# Nanobody substitutions against a Salinicola protein

The target is a DUF1654 domain-containing protein from Salinicola.

Target sequence: MILAFPSPYERLSRRVSRAIQATVQHRRQQLVIVRQPGETQDDWSRLMTRLAREAAMSVISITADDVLLSWRAQATESA

Starting nanobody, numbered sequentially: QVQLQESGGGLVQPGGSLRLSCAASGTSFSNVIMGWYRQAPGKERELVASIAYRGPTKYAESVEGRFTISRDNVKNTLYLQMNSLKPEDTAMYYCRDFFTPSWGQGTQVTVSS

Co-folded model of the target and the binder:
Amino acid sequence: MILAFPSPYERLSRRVSRAIQATVQHRRQQLVIVRQPGETQDDWSRLMTRLAREAAMSVISITADDVLLSWRAQATESA
Amino acid sequence: QVQLQESGGGLVQPGGSLRLSCAASGTSFSNVIMGWYRQAPGKERELVASIAYRGPTKYAESVEGRFTISRDNVKNTLYLQMNSLKPEDTAMYYCRDFFTPSWGQGTQVTVSS
Repeated sequence: MILAFPSPYERLSRRVSRAIQATVQHRRQQLVIVRQPGETQDDWSRLMTRLAREAAMSVISITADDVLLSWRAQATESA
Repeated sequence: QVQLQESGGGLVQPGGSLRLSCAASGTSFSNVIMGWYRQAPGKERELVASIAYRGPTKYAESVEGRFTISRDNVKNTLYLQMNSLKPEDTAMYYCRDFFTPSWGQGTQVTVSS
């Protein structure tokens, strides 16, 4: 039995996940993330599209390689 | 690393309600984006609802107004309150961290007319 290694897309996805987790740990609700060498435009676009469609967050393209992610809580709904 | 276990499914009549739970087990749990997904026989898995840490929610159009996602970060538990259930809601329901590629066993919801 051979353990599956993460695909380039899975590695990208994990990197973005870790960046979001670190942002939350520092009590922030947004971050700019930059596509790295070795991450294809297709994988990048696929992940950003999935975030925009499925995640409860704003996904704002700054450049082809830079994206602002924001997940602010609604300020007064919990009161 | 975090293991998720779904529960609360069952057989219910149209118009009924169910509350699904998703319990995290293991060490401390910091998943920022969690979601409920479902898969009916012969269909692809689809998003039902998602929730961000301390934040906004998002729903599939087919369930908006009927389903409510919530989370308890102290208990590390994700919930899905399902009201006004319809036969088309029949599916296996899964909770998931947005970024985790693996799926749990799921919990079956059957709405029988």

All structures and outcomes here are computed predictions, untested by experiment.

## N31→S and P56→S

Problem: In the binder, CDR1's N31 grazes target Q21, and CDR2's P56 rests against target A56 and W71. What does serine do at both positions?

Solution: The mutant is predicted to bind better and becomes the baseline. S31 has no steady contact, while S56 hydrogen-bonds to the target backbone at A56 and W71. Neither substitution can be credited alone.

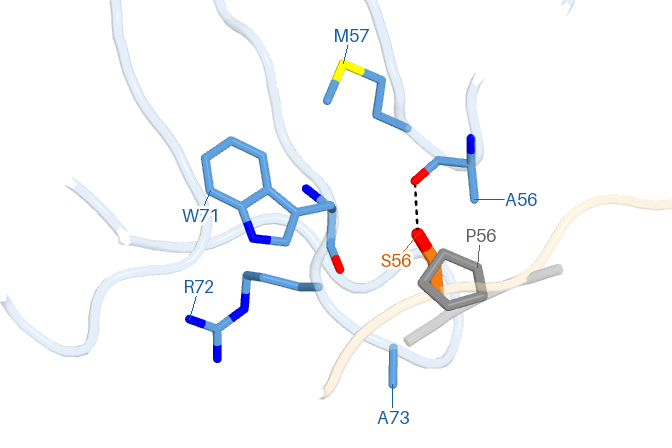
P56→S near target A56 and W71, with the old side chain gray, the new orange and target residues blue. The close-ups each come from a single predicted structure, whose polar contacts are dashed; the text follows the consensus of the predictions, so the two can differ.

## V32→P and F98→I

Problem: CDR1's V32 touches target I20, Q21, V24 and W71, and CDR3's F98 touches target R50, L51, E54 and A55. How do proline and isoleucine fare?

Solution: They are predicted to destabilize the complex greatly and are dropped. P32 reaches only target I20. I98 keeps a backbone hydrogen bond to target R50 but stops packing against R50 and L51, so the missing ring may matter.

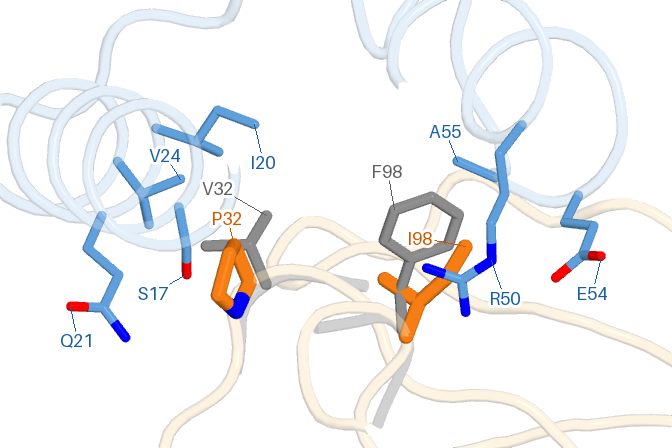
V32→P and F98→I near target I20, R50 and E54.

## S31→T and V32→A

Problem: S31 has no steady partner, while V32 meets target I20, Q21, V24 and W71. What if the first grows and the second shrinks?

Solution: Predicted binding is worse, and the baseline stands. T31 reaches target V24, but A32 loses steady contact, probably because alanine is too short for this largely nonpolar patch.

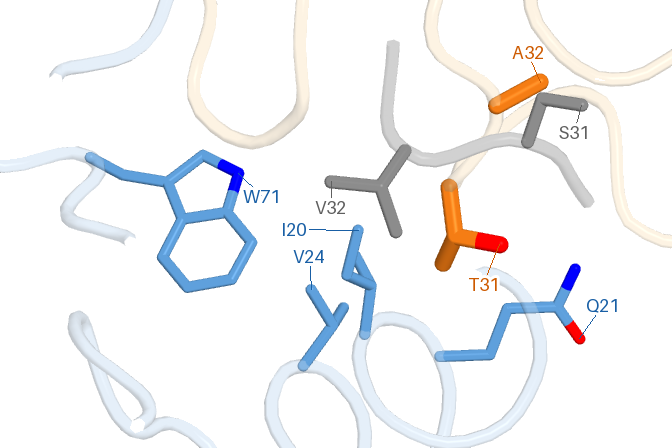
S31→T and V32→A near target I20, Q21 and V24.

## A52→I

Problem: CDR2's A52 touches target W71. What does a larger, branched side chain do?

Solution: It is predicted to stabilize the complex and joins the baseline. I52 touches target A56 and M57 as well as W71. Burying more nonpolar surface likely outweighs losses elsewhere, including binder I33's contact with target M57.

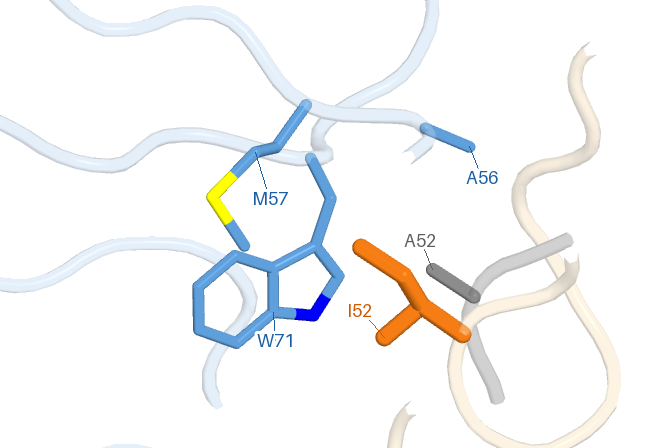
A52→I near target A56, M57 and W71.

## I33→T and T57→Y

Problem: CDR1's I33 lies against target A55, and CDR2's T57 skims target A56. What follows from these substitutions?

Solution: The pair is predicted to be damaging and is discarded. Y57 reaches target Q74 and T76, but T33 leaves target A55 and only brushes I20. The new contacts may not repay the lost hydrophobic packing.

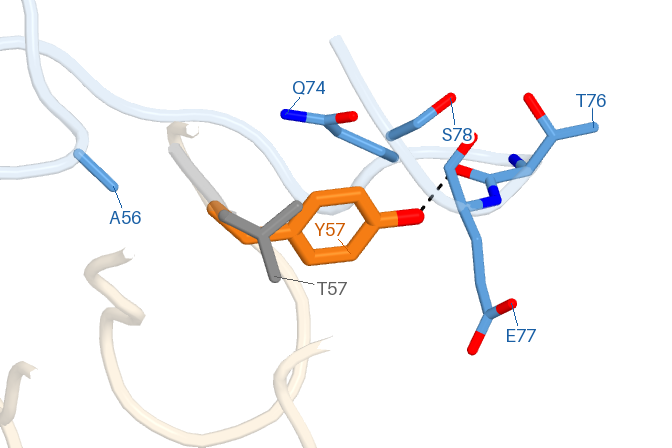
T57→Y near target A56, Q74 and T76.

## Y53→M

Problem: CDR2's Y53 leans on target V24. Does its ring matter?

Solution: Methionine is predicted to be tolerated, without gain, so tyrosine stays. M53 also touches target V24, suggesting that a flexible nonpolar chain suffices.

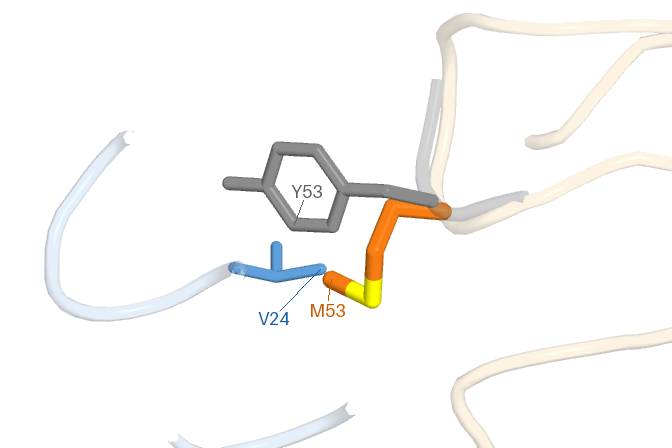
Y53→M beside target V24.

## F98→S and F99→L

Problem: In CDR3, F98 covers target R50, L51 and E54, and F99 covers target S13, V16, S17 and I20. How do smaller residues compare?

Solution: The mutant is predicted to bind far worse and is dropped. S98 retains only the backbone hydrogen bond to target R50, and L99 touches only target S17. The rings probably cover these helices in a way the smaller pair cannot.

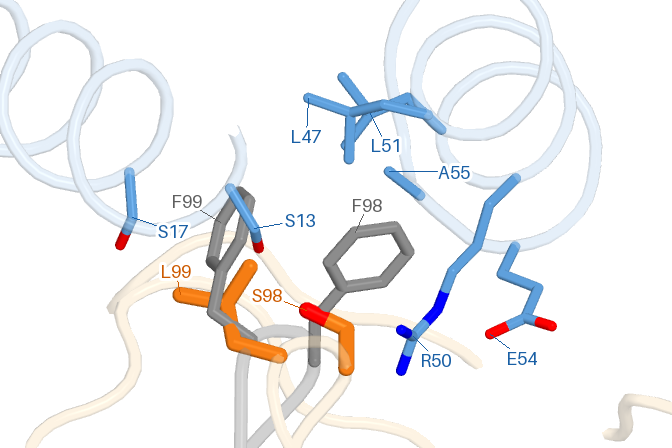
F98→S and F99→L near target S17, R50 and L51.

## S56→P

Problem: S56 hydrogen-bonds to target A56's backbone and touches target W71. What happens when proline returns?

Solution: Predicted binding is about the same, and serine stays. P56 keeps the contact with target W71 without the hydrogen bond, so that bond appears dispensable in this baseline.

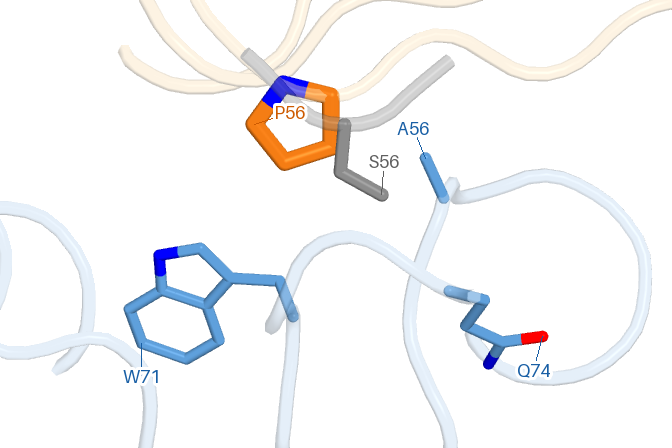
S56→P near target A56 and W71.

## V32→T

Problem: V32 now sits against target I20 and V24. What does similarly shaped but polar threonine do?

Solution: The substitution is predicted to be neutral and is not kept. T32 holds target V24 but loses I20. Its branched shape may preserve enough of the fit.

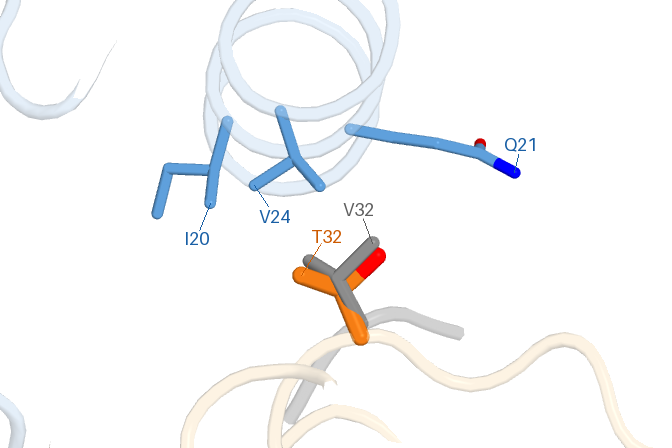
V32→T near target I20, Q21 and V24.

## S30→E and F99→S

Problem: CDR1's S30 grazes target Q21, and F99 spans target S13, V16, S17 and I20. How does the complex respond?

Solution: Severe destabilization is predicted, so the baseline holds. E30 still only grazes target Q21, while S99 scarcely reaches target S13 and S17. Losing the ring's packing along the helix is the likelier cause.

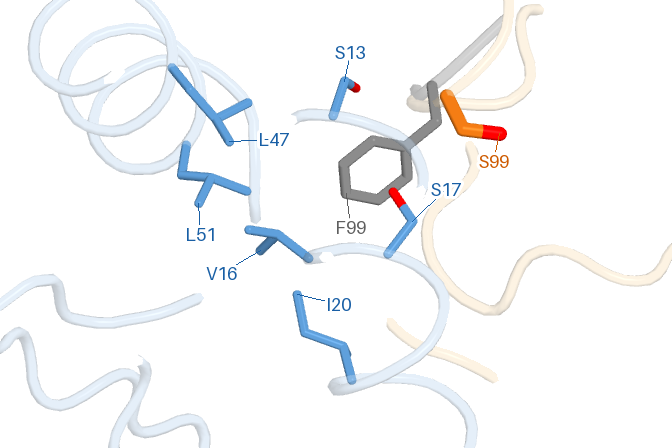
F99→S near target S13, V16, S17 and I20.

## I33→L and S50→T

Problem: I33 touches target A55, and CDR2's S50 hydrogen-bonds to target E54's backbone. What do chemically similar replacements do?

Solution: They are predicted to bind worse and are discarded. Both interactions survive, and binder F99 even gains target L47 and L51, so the contacts do not explain the result.

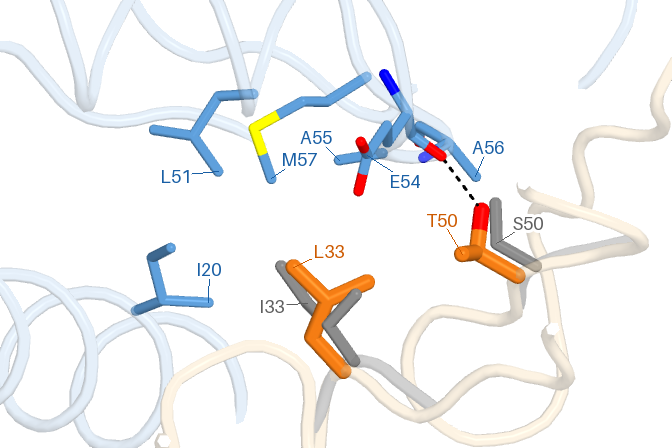
I33→L and S50→T near target E54 and A55.

## I52→L

Problem: I52 nestles against target A56, M57 and W71. Does moving its branch point matter?

Solution: Leucine is predicted to be tolerated, but isoleucine stays. L52 keeps only target W71, while binder S30 gains a backbone hydrogen bond to target Q21, which may compensate.

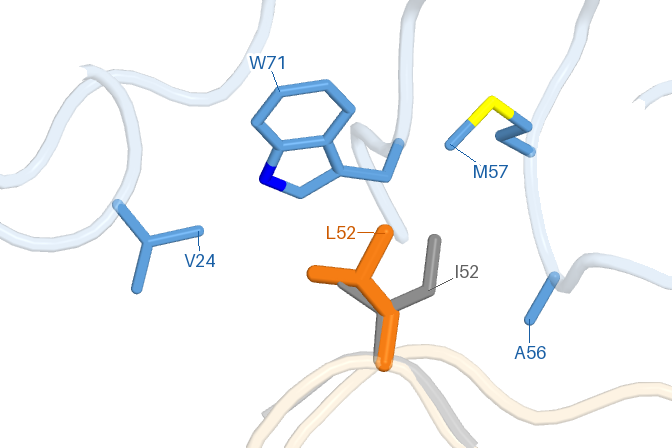
I52→L near target A56, M57 and W71.

## I52→T and T100→S

Problem: I52 meets target A56, M57 and W71, whereas CDR3's T100 has no steady partner. What does shrinking both do?

Solution: This is predicted to be very damaging, and neither substitution is kept. T52 touches only target A56, binder S56 loses its hydrogen bond to that residue, and S100 remains unengaged. Position 52 probably needs nonpolar contact with target W71.

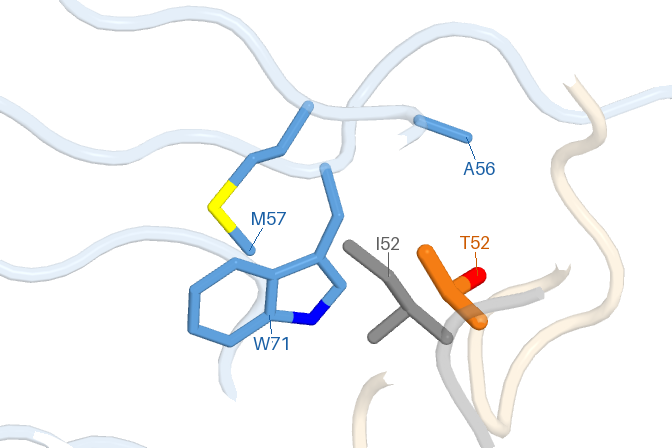
I52→T near target A56, M57 and W71.

## F98→D and F99→L

Problem: F98 lies against target R50, L51 and E54, and F99 along the target helix from S13 to I20. How does an acid near that arginine fare, paired with leucine?

Solution: Far worse binding is predicted, and the mutant is dropped. Its placement is too uncertain to read contacts from. Any charge attraction presumably fails to replace the aromatic packing.

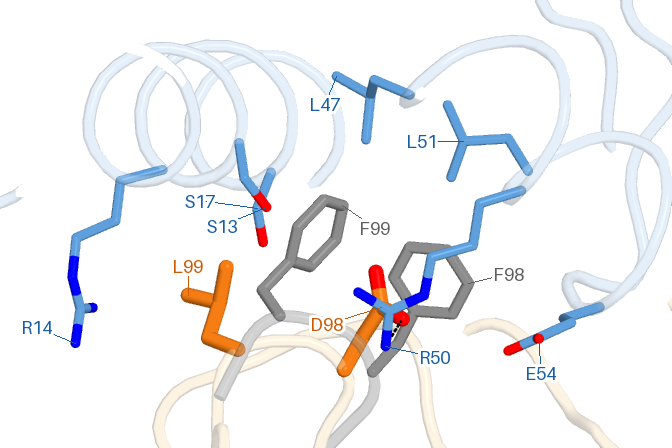
F98→D and F99→L in an uncertain placement near target S17 and R50.

## V32→P and T100→R

Problem: V32 contacts target I20 and V24, while T100 has no steady contact. What do proline and arginine do together?

Solution: The pair is predicted to be advantageous and becomes the baseline. P32 meets target S17, I20 and Q21. Target Q21 also gains a hydrogen bond from binder S30's backbone and contact with binder Y53. R100 has no steady partner, so a better-seated CDR1 is plausible, though neither substitution is isolated. The earlier loss with V32→P now points toward F98→I, although the baseline differed.

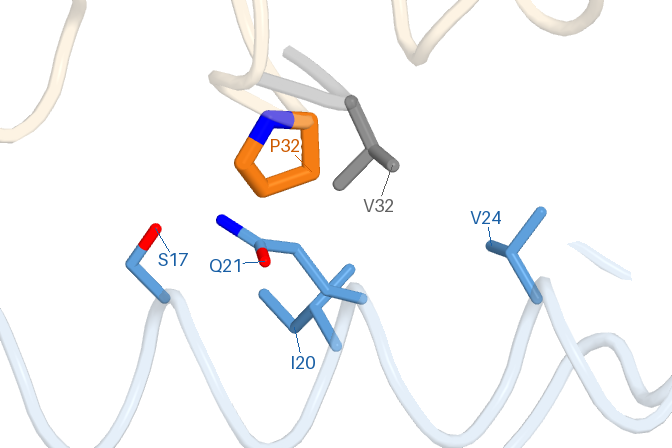
V32→P near target S17, I20 and Q21.

## S50→G

Problem: S50 hydrogen-bonds to target E54's backbone. What happens without its side chain?

Solution: Glycine is predicted to destabilize the complex, so serine stays. G50 only skims target E54 and A56, and the lost hydrogen bond is the likely cost.

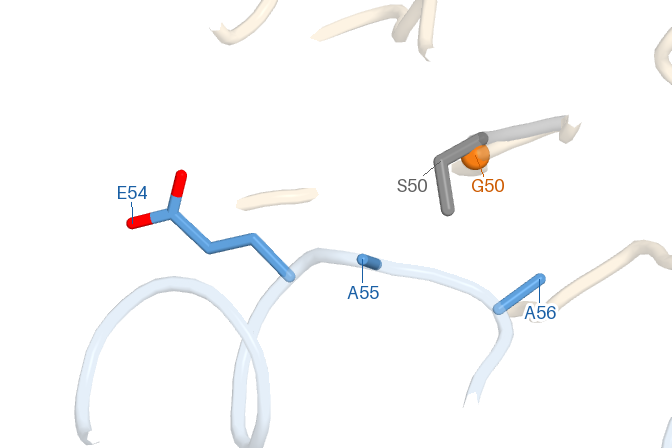
S50→G near target E54, A55 and A56.

## S50→H and Y53→F

Problem: S50 bonds to target E54's backbone, and Y53 touches target Q21 and V24. How do histidine and phenylalanine compare?

Solution: The mutant is predicted to bind much worse and is discarded. F53 keeps its contacts, and H50 keeps the bond while pressing against target E54 and A55. However, binder Y37 stops packing against target E54, and binder S56 loses its bond to target A56. Histidine's bulk may displace its neighbors.

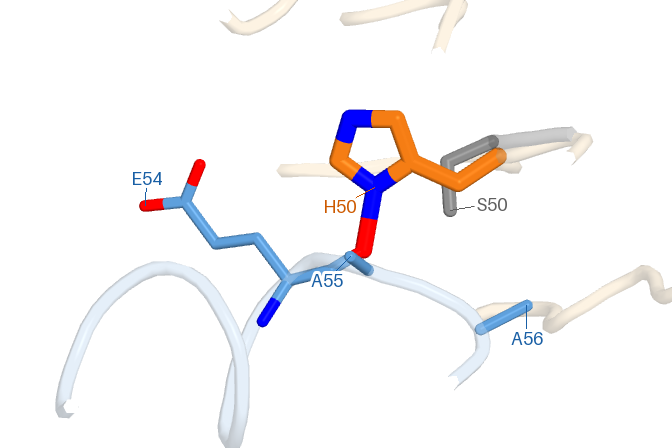
S50→H near target E54, A55 and A56.

## F29→S

Problem: CDR1's F29 makes no steady target contact. Does serine change anything?

Solution: Little change in binding is predicted, and phenylalanine stays. S29 is likewise unengaged, which probably explains the tolerance, although binder S30 loses its hydrogen bond to target Q21.

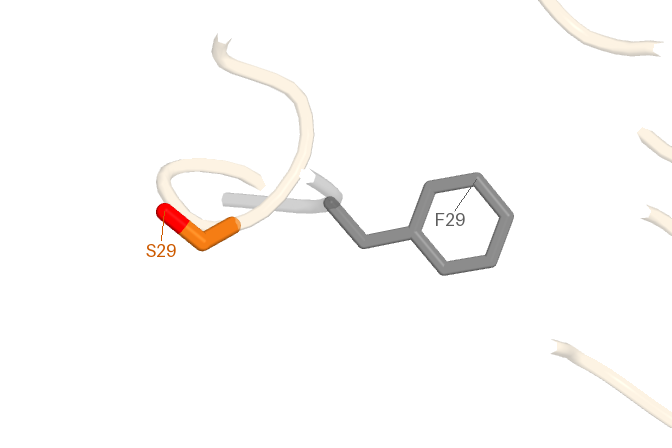
F29→S, with no target residue close enough to draw.

## What this target wants

The best design carries N31→S, V32→P, A52→I, P56→S and T100→R. It is predicted to bind far better than the start, with a confidently modelled interface.

Final nanobody: QVQLQESGGGLVQPGGSLRLSCAASGTSFSSPIMGWYRQAPGKERELVASIIYRGSTKYAESVEGRFTISRDNVKNTLYLQMNSLKPEDTAMYYCRDFFRPSWGQGTQVTVSS

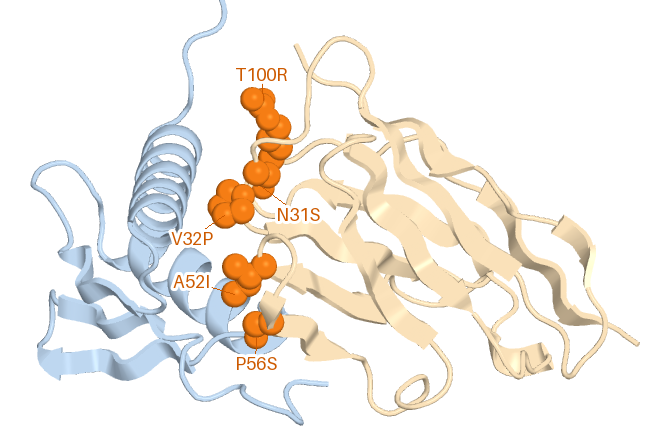
The final complex, with the target pale blue, the binder pale orange and substituted side chains as orange spheres.

The predictions favor aromatic bulk in CDR3, with F98 against target R50 and L51, and F99 along target S13, V16, S17 and I20. In CDR2, they favor isoleucine or leucine at 52 against target W71, and a small serine at 50 to hydrogen-bond with target E54's backbone. Framework Y37 and L47 also touch target E54 but are never varied. In CDR1, they favor keeping I33 against target A55 and a residue at 32 that reaches the helix around target I20, with proline doing best when paired with binder R100.

Binder positions 29, 53 and 56 appear more forgiving. The predictions disfavor glycine at 50 and, on the evidence of paired substitutions, losing the CDR3 rings, alanine at 32, threonine at 33 or 52, and extra bulk at 50.